Biochemist: The target is ferrous iron transport protein A from Dubosiella newyorkensis.

Target sequence: MPLSFCKVDVVYPIEKITGKDSMRTHLRNLGIVEGESIVIKNAIQKNLIVEIKGIRIALDATLAQRIMVGKEIQ

Starting nanobody, numbered sequentially: EVQLVESGGGLVQPGGSLTLSCAASGFTFSDANMAWYRQAPGKKRELVAGIDDGGNTYYMDSVKGRFTISRDNAKNSVYLQMNSLRAEDTAVYYCAAILFDGRSTHYWGQGTLVTVSS

Here is the predicted structure of the unmutated complex.
Amino acid sequence: MPLSFCKVDVVYPIEKITGKDSMRTHLRNLGIVEGESIVIKNAIQKNLIVEIKGIRIALDATLAQRIMVGKEIQ
Amino acid sequence: EVQLVESGGGLVQPGGSLTLSCAASGFTFSDANMAWYRQAPGKKRELVAGIDDGGNTYYMDSVKGRFTISRDNAKNSVYLQMNSLRAEDTAVYYCAAILFDGRSTHYWGQGTLVTVSS
Repeated sequence: MPLSFCKVDVVYPIEKITGKDSMRTHLRNLGIVEGESIVIKNAIQKNLIVEIKGIRIALDATLAQRIMVGKEIQ
Repeated sequence: EVQLVESGGGLVQPGGSLTLSCAASGFTFSDANMAWYRQAPGKKRELVAGIDDGGNTYYMDSVKGRFTISRDNAKNSVYLQMNSLRAEDTAVYYCAAILFDGRSTHYWGQGTLVTVSS
């Protein structure tokens, strides 16, 4: 499911990054890749504040839609 | 106070169609991501379809091409058009609002029952 529908403060595994190669490369440069865990910490309007490897990153709606996550991790 | 009121559920024959509606109040509707979930007896609640605040949509694989989610920000409403219904679509359908307001991002309606009788 897209990250945009995930719960705050819940850990999800990243299963797939979708979209054009340039968007996928941009997300990879931010450390957002398949196999990593992602947590939503906050949201302001269309921007999600996420945490990956202890680093907080702001994602707009376009980028957030490209991040497909799996089942929540306990 | 967030309120979500589902309607439009009922009994329908296989191959039939049904439109679910969800009326929302108590929050800025245009800022919310909206979704439909369903729960069949003995199953976990699952995401069926979602629509973000920009109108971008998501569908679970088993409903793609059959179901359409839409929203009307002027009426604070979200809809699920269900076509080509199958017995496996029988469930309680829940409207959900995804708001980032502290520790909870999901608010739920009470649900509306859809029964597809074969």

Structural biologist: The structures and binding outcomes here are all predictions, with no experimental measurements behind them.

Biochemist: What happens when the nanobody takes Gly50Leu and Asn56Tyr in CDR2?

Structural biologist: Predicted binding is weaker, so the starting design remains the current lead. Gly50 only grazes target Phe5, and Asn56 target Gln65. Larger side chains may crowd this area, but the mutant cannot be placed reliably enough to tell.

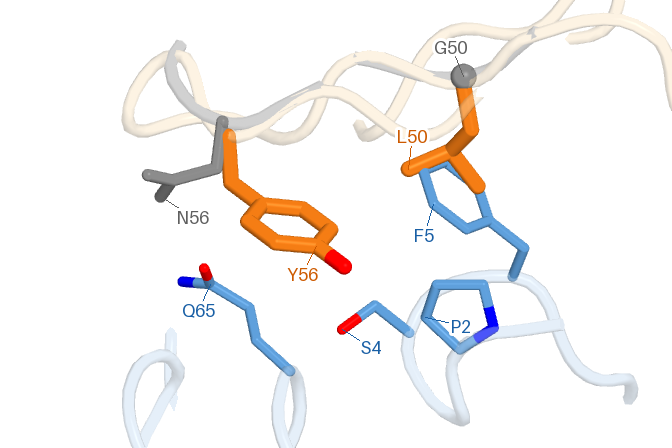
Gly50Leu and Asn56Tyr overlaid on the earlier pose, with old side chains gray, new ones orange, and target residues, including Phe5 and Gln65, blue. The close-ups each come from a single predicted structure, whose polar contacts are dashed; the text counts only contacts that most of the models share.

Biochemist: What about Ala35Val in CDR1 with Tyr58Asn in CDR2?

Structural biologist: That mutant ranks lower. Ala35 lightly touches target Phe5, while Tyr58 rests against target Met1, Pro2 and Met68. A small, polar asparagine probably covers that hydrophobic patch poorly, though the new arrangement is uncertain.

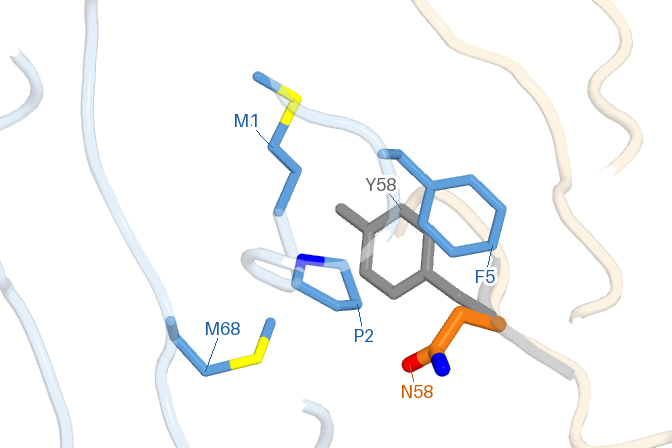
Tyr58Asn overlaid on the earlier pose, beside target Met1, Pro2, Phe5 and Met68.

Biochemist: And Tyr58Asn with His106Tyr in CDR3?

Structural biologist: Predicted affinity is lower. Besides removing the Tyr58 ring, this replaces a histidine that hydrogen-bonds to the target's Phe5 backbone and lies against its Lys7. Either change could matter, and there is no dependable structure to inspect.

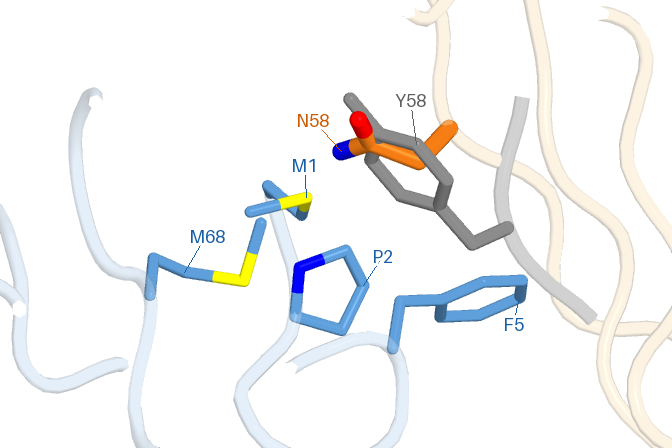
Tyr58Asn with target Met1, Pro2, Phe5 and Met68.

Biochemist: How do Gly102Ala and His106Phe, both in CDR3, fare?

Structural biologist: Predicted binding is about the same, and neither is kept. Ala102 brushes target Ala43, where glycine has no steady contact. Phe106 loses the histidine's hydrogen bond but lies along target Phe5, Cys6 and Lys7, so packing may compensate.

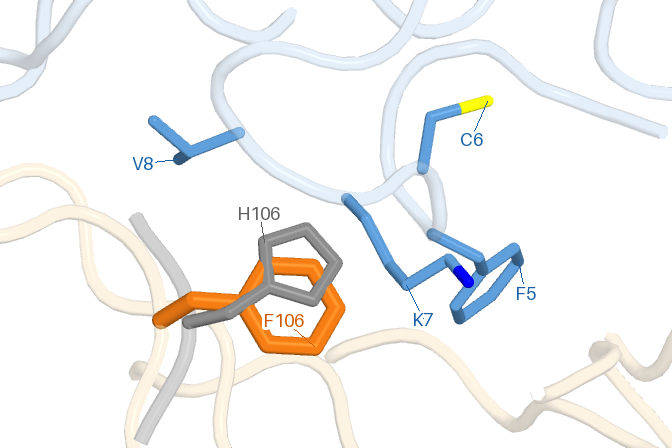
His106Phe near target Phe5, Cys6 and Lys7, with the old binder overlaid on the new pose.

Biochemist: What about Ile51Leu in CDR2 with His106Ile?

Structural biologist: The ranking is essentially unchanged, and the current lead stays. Ile51 has only marginal contact with target Phe5. The mutant's placement is uncertain, but isoleucine cannot make the histidine's side-chain hydrogen bond, again suggesting that bond is dispensable.

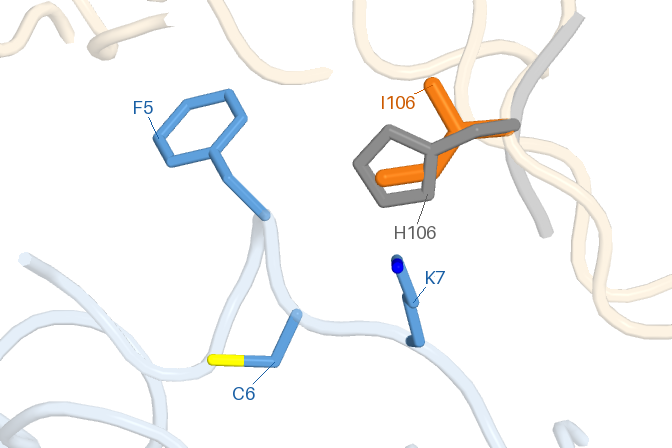
His106Ile beside target Phe5, Cys6 and Lys7.

Biochemist: Suppose Gly50Tyr comes with Ile98Val in CDR3?

Structural biologist: The modelled interaction gets weaker. Both original residues skim target Phe5, and Ile98 also target Ser4. No clear binding geometry emerges, but this second setback with a bulky residue at position 50 hints at limited room.

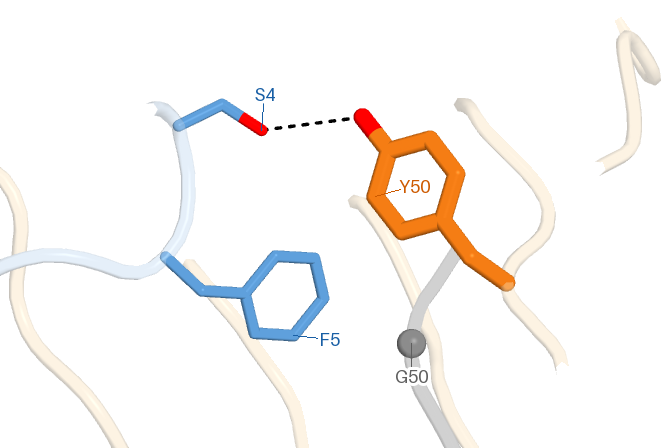
Gly50Tyr next to target Ser4 and Phe5.

Biochemist: What do Ile51Tyr and, in CDR3, Ser104Pro do?

Structural biologist: Predicted binding is stronger, and this mutant becomes the current lead. Ser104 has no steady partner, whereas proline nestles against target Val8, Asn42 and Ala43, and the binder's Arg103 backbone gains a hydrogen bond to that Asn42. Binder Asp52 loses its hydrogen bond to target Gln65, and Thr105 its contact with target Val8. Proline plausibly adds nonpolar surface while stiffening the loop. Tyr51 still only grazes target Phe5, but may contribute indirectly.

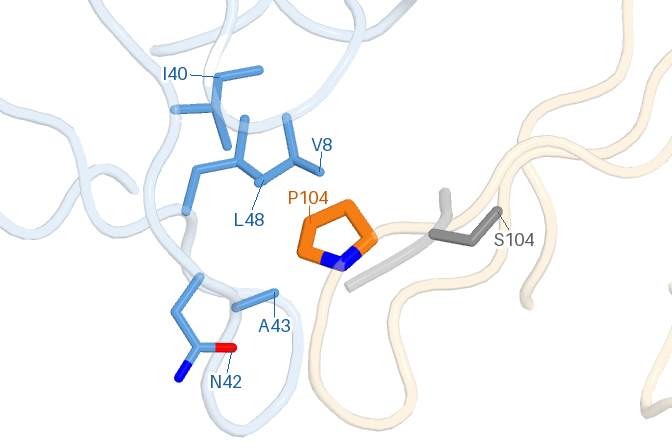
Ser104Pro near target Val8, Asn42 and Ala43, with the old binder overlaid on the new pose.

Biochemist: How about Met34Val in CDR1 with Asn56Ser?

Structural biologist: Predicted affinity holds about level, so neither is adopted. Position 34 hardly meets target Phe5 either way. Asn56 now hydrogen-bonds to target Gln65 and leans against it; the shorter serine keeps just the bond. Binder Asp53 also gains contact with target Lys46.

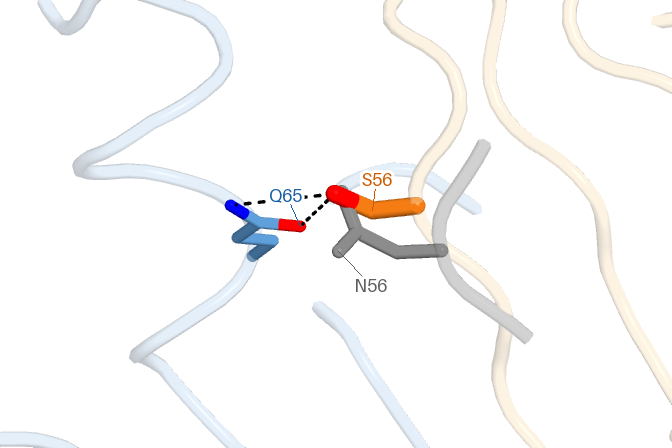
Asn56Ser beside target Gln65.

Biochemist: And Asp52Val in CDR2 with Phe100Leu in CDR3?

Structural biologist: The pair is predicted to stabilize the complex, and both join the current lead. Valine settles against target Phe5, a ring better suited to a nonpolar neighbour than to aspartate. Phe100 contacts target Ala43 and Leu48; leucine keeps Ala43 and meets target Lys46, adding a hydrogen bond between backbones. Binder Pro104 picks up target Leu48, although some contacts go, including Tyr58 with target Met1. The credit cannot be divided between the mutations.

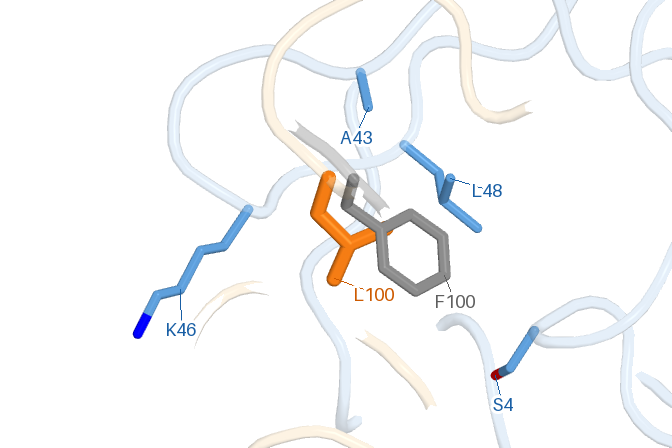
Phe100Leu among target Ser4, Ala43, Lys46 and Leu48.

Biochemist: What follows from Tyr58Ala with Leu100Phe?

Structural biologist: Predicted binding is far weaker. Alanine removes the ring covering target Pro2 and Met68, and the reversion replaces the leucine beside target Ala43 and Lys46. Lost hydrophobic coverage is a reasonable guess, but the mutant's geometry is unresolved.

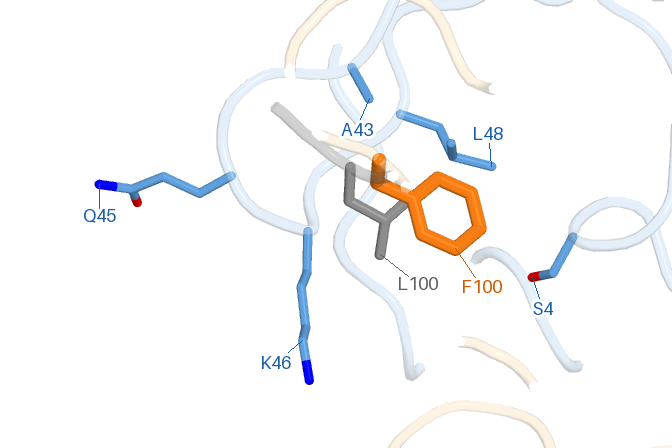
Leu100Phe with target Ala43, Gln45, Lys46 and Leu48.

Biochemist: And Leu100Phe with Pro104Lys?

Structural biologist: This ranks lower. Phe100 touches more of the target than leucine does, but Lys104 finds no stable partner, abandoning proline's contacts with target Val8, Asn42, Ala43 and Leu48. A flexible, charged chain probably suits that largely nonpolar patch poorly. Binder Asn33 also loses its hydrogen bond to the target's Ser4 backbone.

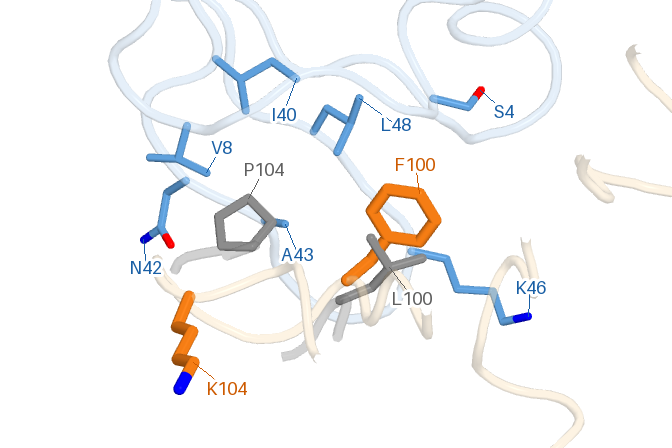
Leu100Phe and Pro104Lys near target Val8, Asn42, Ala43, Lys46 and Leu48.

Biochemist: What about Gly102Leu with Pro104Met?

Structural biologist: Predicted affinity is much lower. Methionine keeps proline's partners and adds target Ile40, while Leu102 reaches target Ile44. However, the backbone hydrogen bonds from Gly102 to target Ala43 and Leu100 to target Lys46 disappear, as does framework Tyr37's bond to the target's Phe5 backbone. Glycine and proline may support a loop shape that matters more than added bulk.

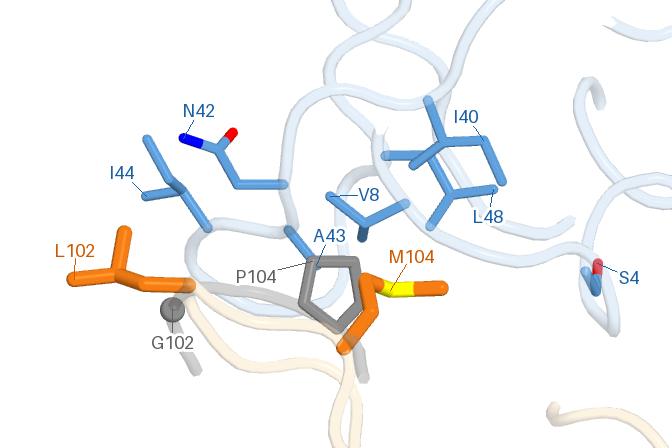
Gly102Leu and Pro104Met near target Val8, Ile40, Ala43 and Ile44.

Biochemist: How does Tyr58Ile do alongside Asp101Thr in CDR3?

Structural biologist: The modelled interaction weakens. Ile58 retains target Pro2 but exchanges Met68 for Phe5, and position 101 stays peripheral to target Ala43. Framework Leu47 loses target Met1, and Leu100 loses target Ala43. A branched side chain may be a poor substitute for tyrosine's long, flat ring.

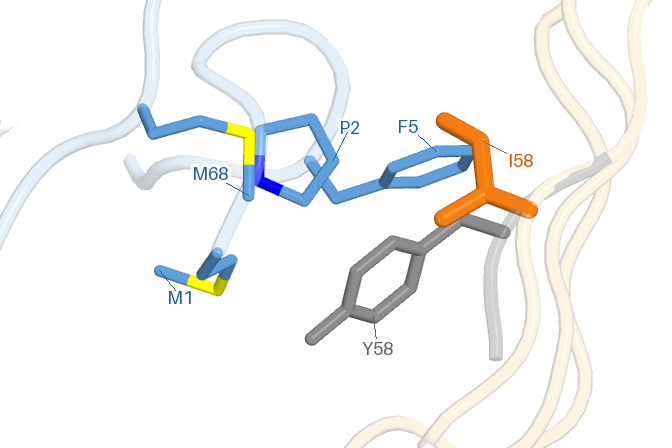
Tyr58Ile beside target Met1, Pro2, Phe5 and Met68.

Biochemist: What of Asp53Met in CDR2 with Arg103His in CDR3?

Structural biologist: They are predicted to destabilize the complex. In the current lead, Asp53 forms a salt bridge with target Lys46, and Arg103 with target Asp9. Met53 still touches Lys46 and His103 retains target Val8, but both charge pairs vanish. Either loss could contribute.

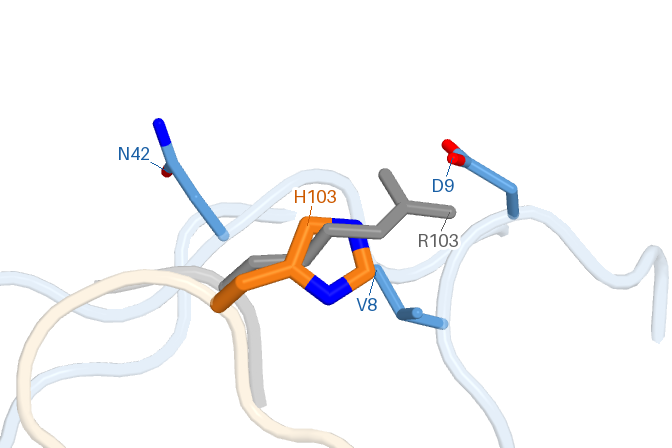
Arg103His with target Val8, Asp9 and Asn42.

Biochemist: And Ala35Leu with His106Glu?

Structural biologist: That mutant ranks far lower. Ala35 now sits against target Phe5, so leucine may not fit. Glutamate puts a negative charge where histidine bonds to that residue's backbone. Both explanations are tentative without a trustworthy model of the complex.

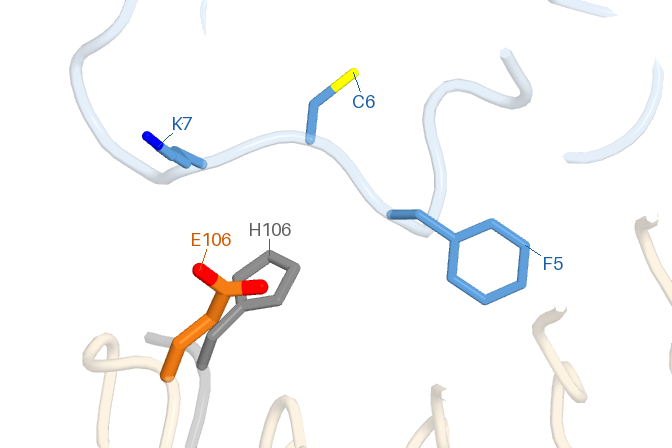
His106Glu near target Phe5, Cys6 and Lys7.

Biochemist: What happens with Leu100Phe and Asp101Lys?

Structural biologist: Predicted binding is weaker. Phe100 gains target Leu48 but lacks leucine's backbone bond to target Lys46, and Lys101 makes no lasting contact. Binder Asp31 and Asp53 both lose salt bridges to Lys46, suggesting a wider disturbance around that lysine.

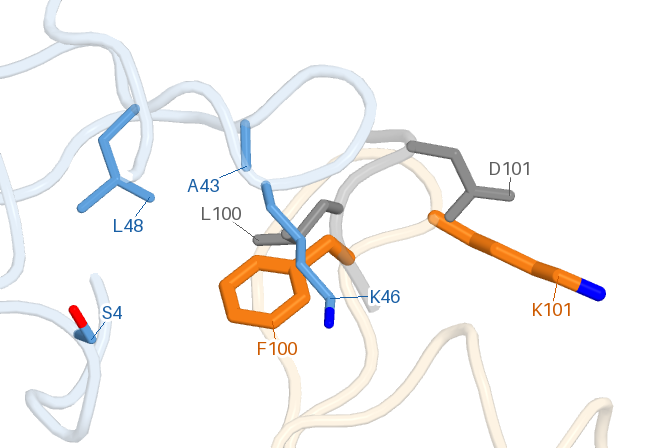
Leu100Phe and Asp101Lys with target Ser4, Ala43, Lys46 and Leu48.

Biochemist: How about Ser30Gln in CDR1 with Tyr58Val?

Structural biologist: The modelled interaction gets much weaker. Gln30 gains a hydrogen bond through its backbone to target Lys46, but Val58, like isoleucine, trades target Met68 for Phe5. Binder Asn33 also loses its bond to target Ser4. Every Tyr58 replacement accompanies a decline, which implicates the ring, though none occurs alone.

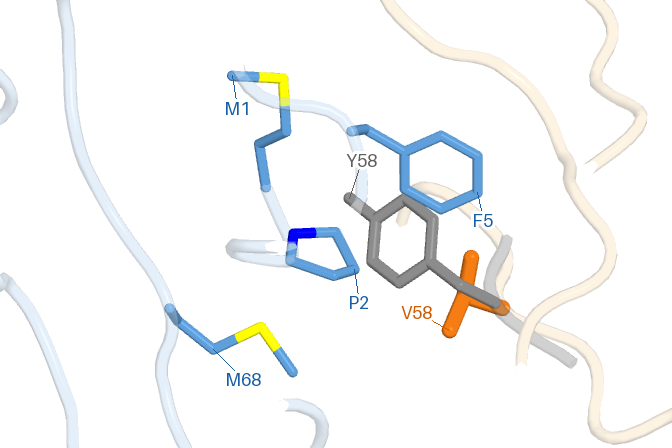
Tyr58Val beside target Met1, Pro2, Phe5 and Met68.

Biochemist: And Pro104Gln with His106Asp?

Structural biologist: Predicted affinity is far lower. The mutant's contacts cannot be assigned reliably. Glutamine presumably sacrifices proline's compact fit around target Val8 and Leu48, while aspartate, like glutamate, may be unwelcome beside the target's Phe5 backbone.

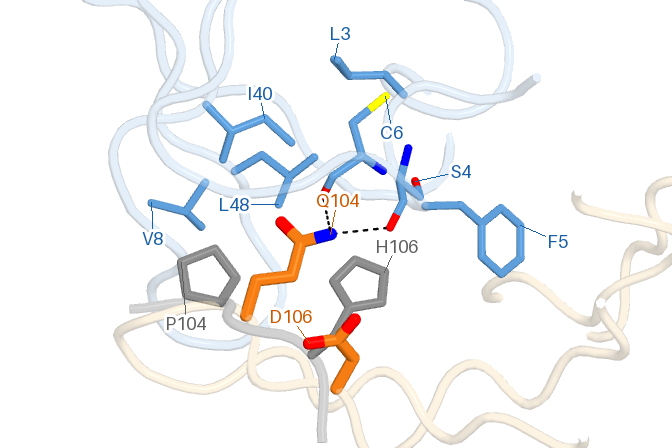
Pro104Gln and His106Asp near target Phe5, Cys6, Val8 and Leu48.

Biochemist: What about Phe29Val in CDR1 with Asp53His?

Structural biologist: Predicted binding is far stronger, making this the current lead. Position 29 has no steady target contact before or after. His53 rests against target Lys46 in place of the salt bridge, so that charge pair appears dispensable. Binder Asn33 gains contact with target Phe5, and Val52 with target Ser4, while Asn56 now bonds to target Gln65 through its own backbone. The loops may settle differently, but these modest changes do not explain so large a gain.

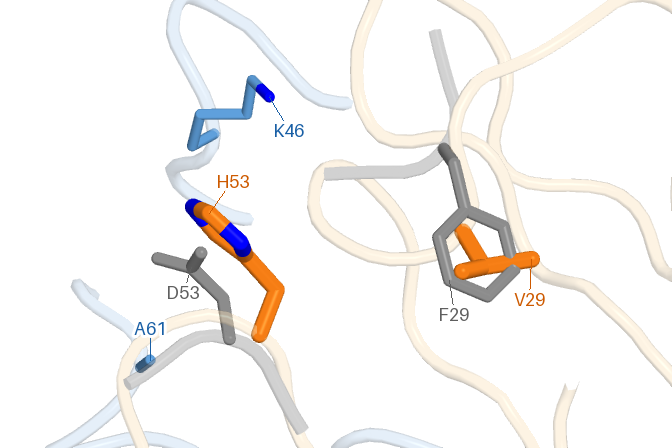
Asp53His and Phe29Val with target Lys46 and Ala61.

Biochemist: Which design is best overall?

Structural biologist: That one, which ranks far higher than the start and has a confidently predicted interface. It carries Phe29Val, Ile51Tyr, Asp52Val, Asp53His, Phe100Leu and Ser104Pro.

Final sequence: EVQLVESGGGLVQPGGSLTLSCAASGFTVSDANMAWYRQAPGKKRELVAGYVHGGNTYYMDSVKGRFTISRDNAKNSVYLQMNSLRAEDTAVYYCAAILLDGRPTHYWGQGTLVTVSS

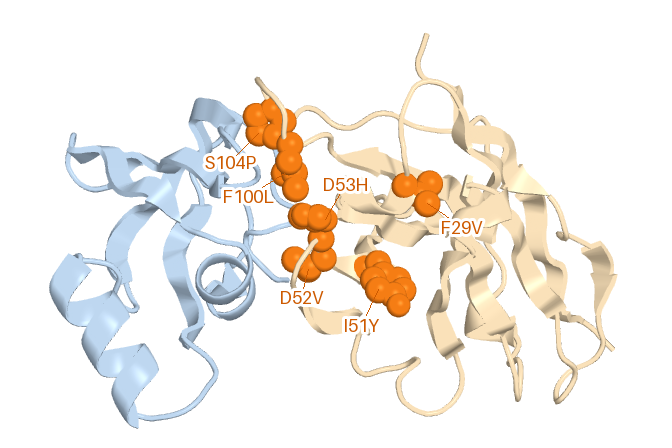
The final complex, with the target pale blue, the binder pale orange, and side chains that differ from the start as orange spheres.

Biochemist: What does this target want from a binder?

Structural biologist: The predictions favor a close, mostly nonpolar surround for target Phe5, supplied by binder Ala35, Leu47, Val52 and Ile98, with Asn33 and Tyr37 bonding to the nearby target backbone. They favor tyrosine at 58 over target Pro2. Position 106 appears to accept histidine, phenylalanine or isoleucine.

In CDR3, they favor leucine at 100 and glycine at 102, pairing with the backbones of target Lys46 and Ala43, arginine at 103 facing target Asp9, and proline at 104 against the patch around target Val8 and Leu48. Target Lys46 also gets a salt bridge from Asp31 and packing from His53, which arrives together with Val29.

They disfavor bulk at 35 and 50, smaller residues at 58, acids at 106, a return to phenylalanine at 100, and long, flexible chains at 104. Because the mutations come in pairs, each of these preferences is an inference.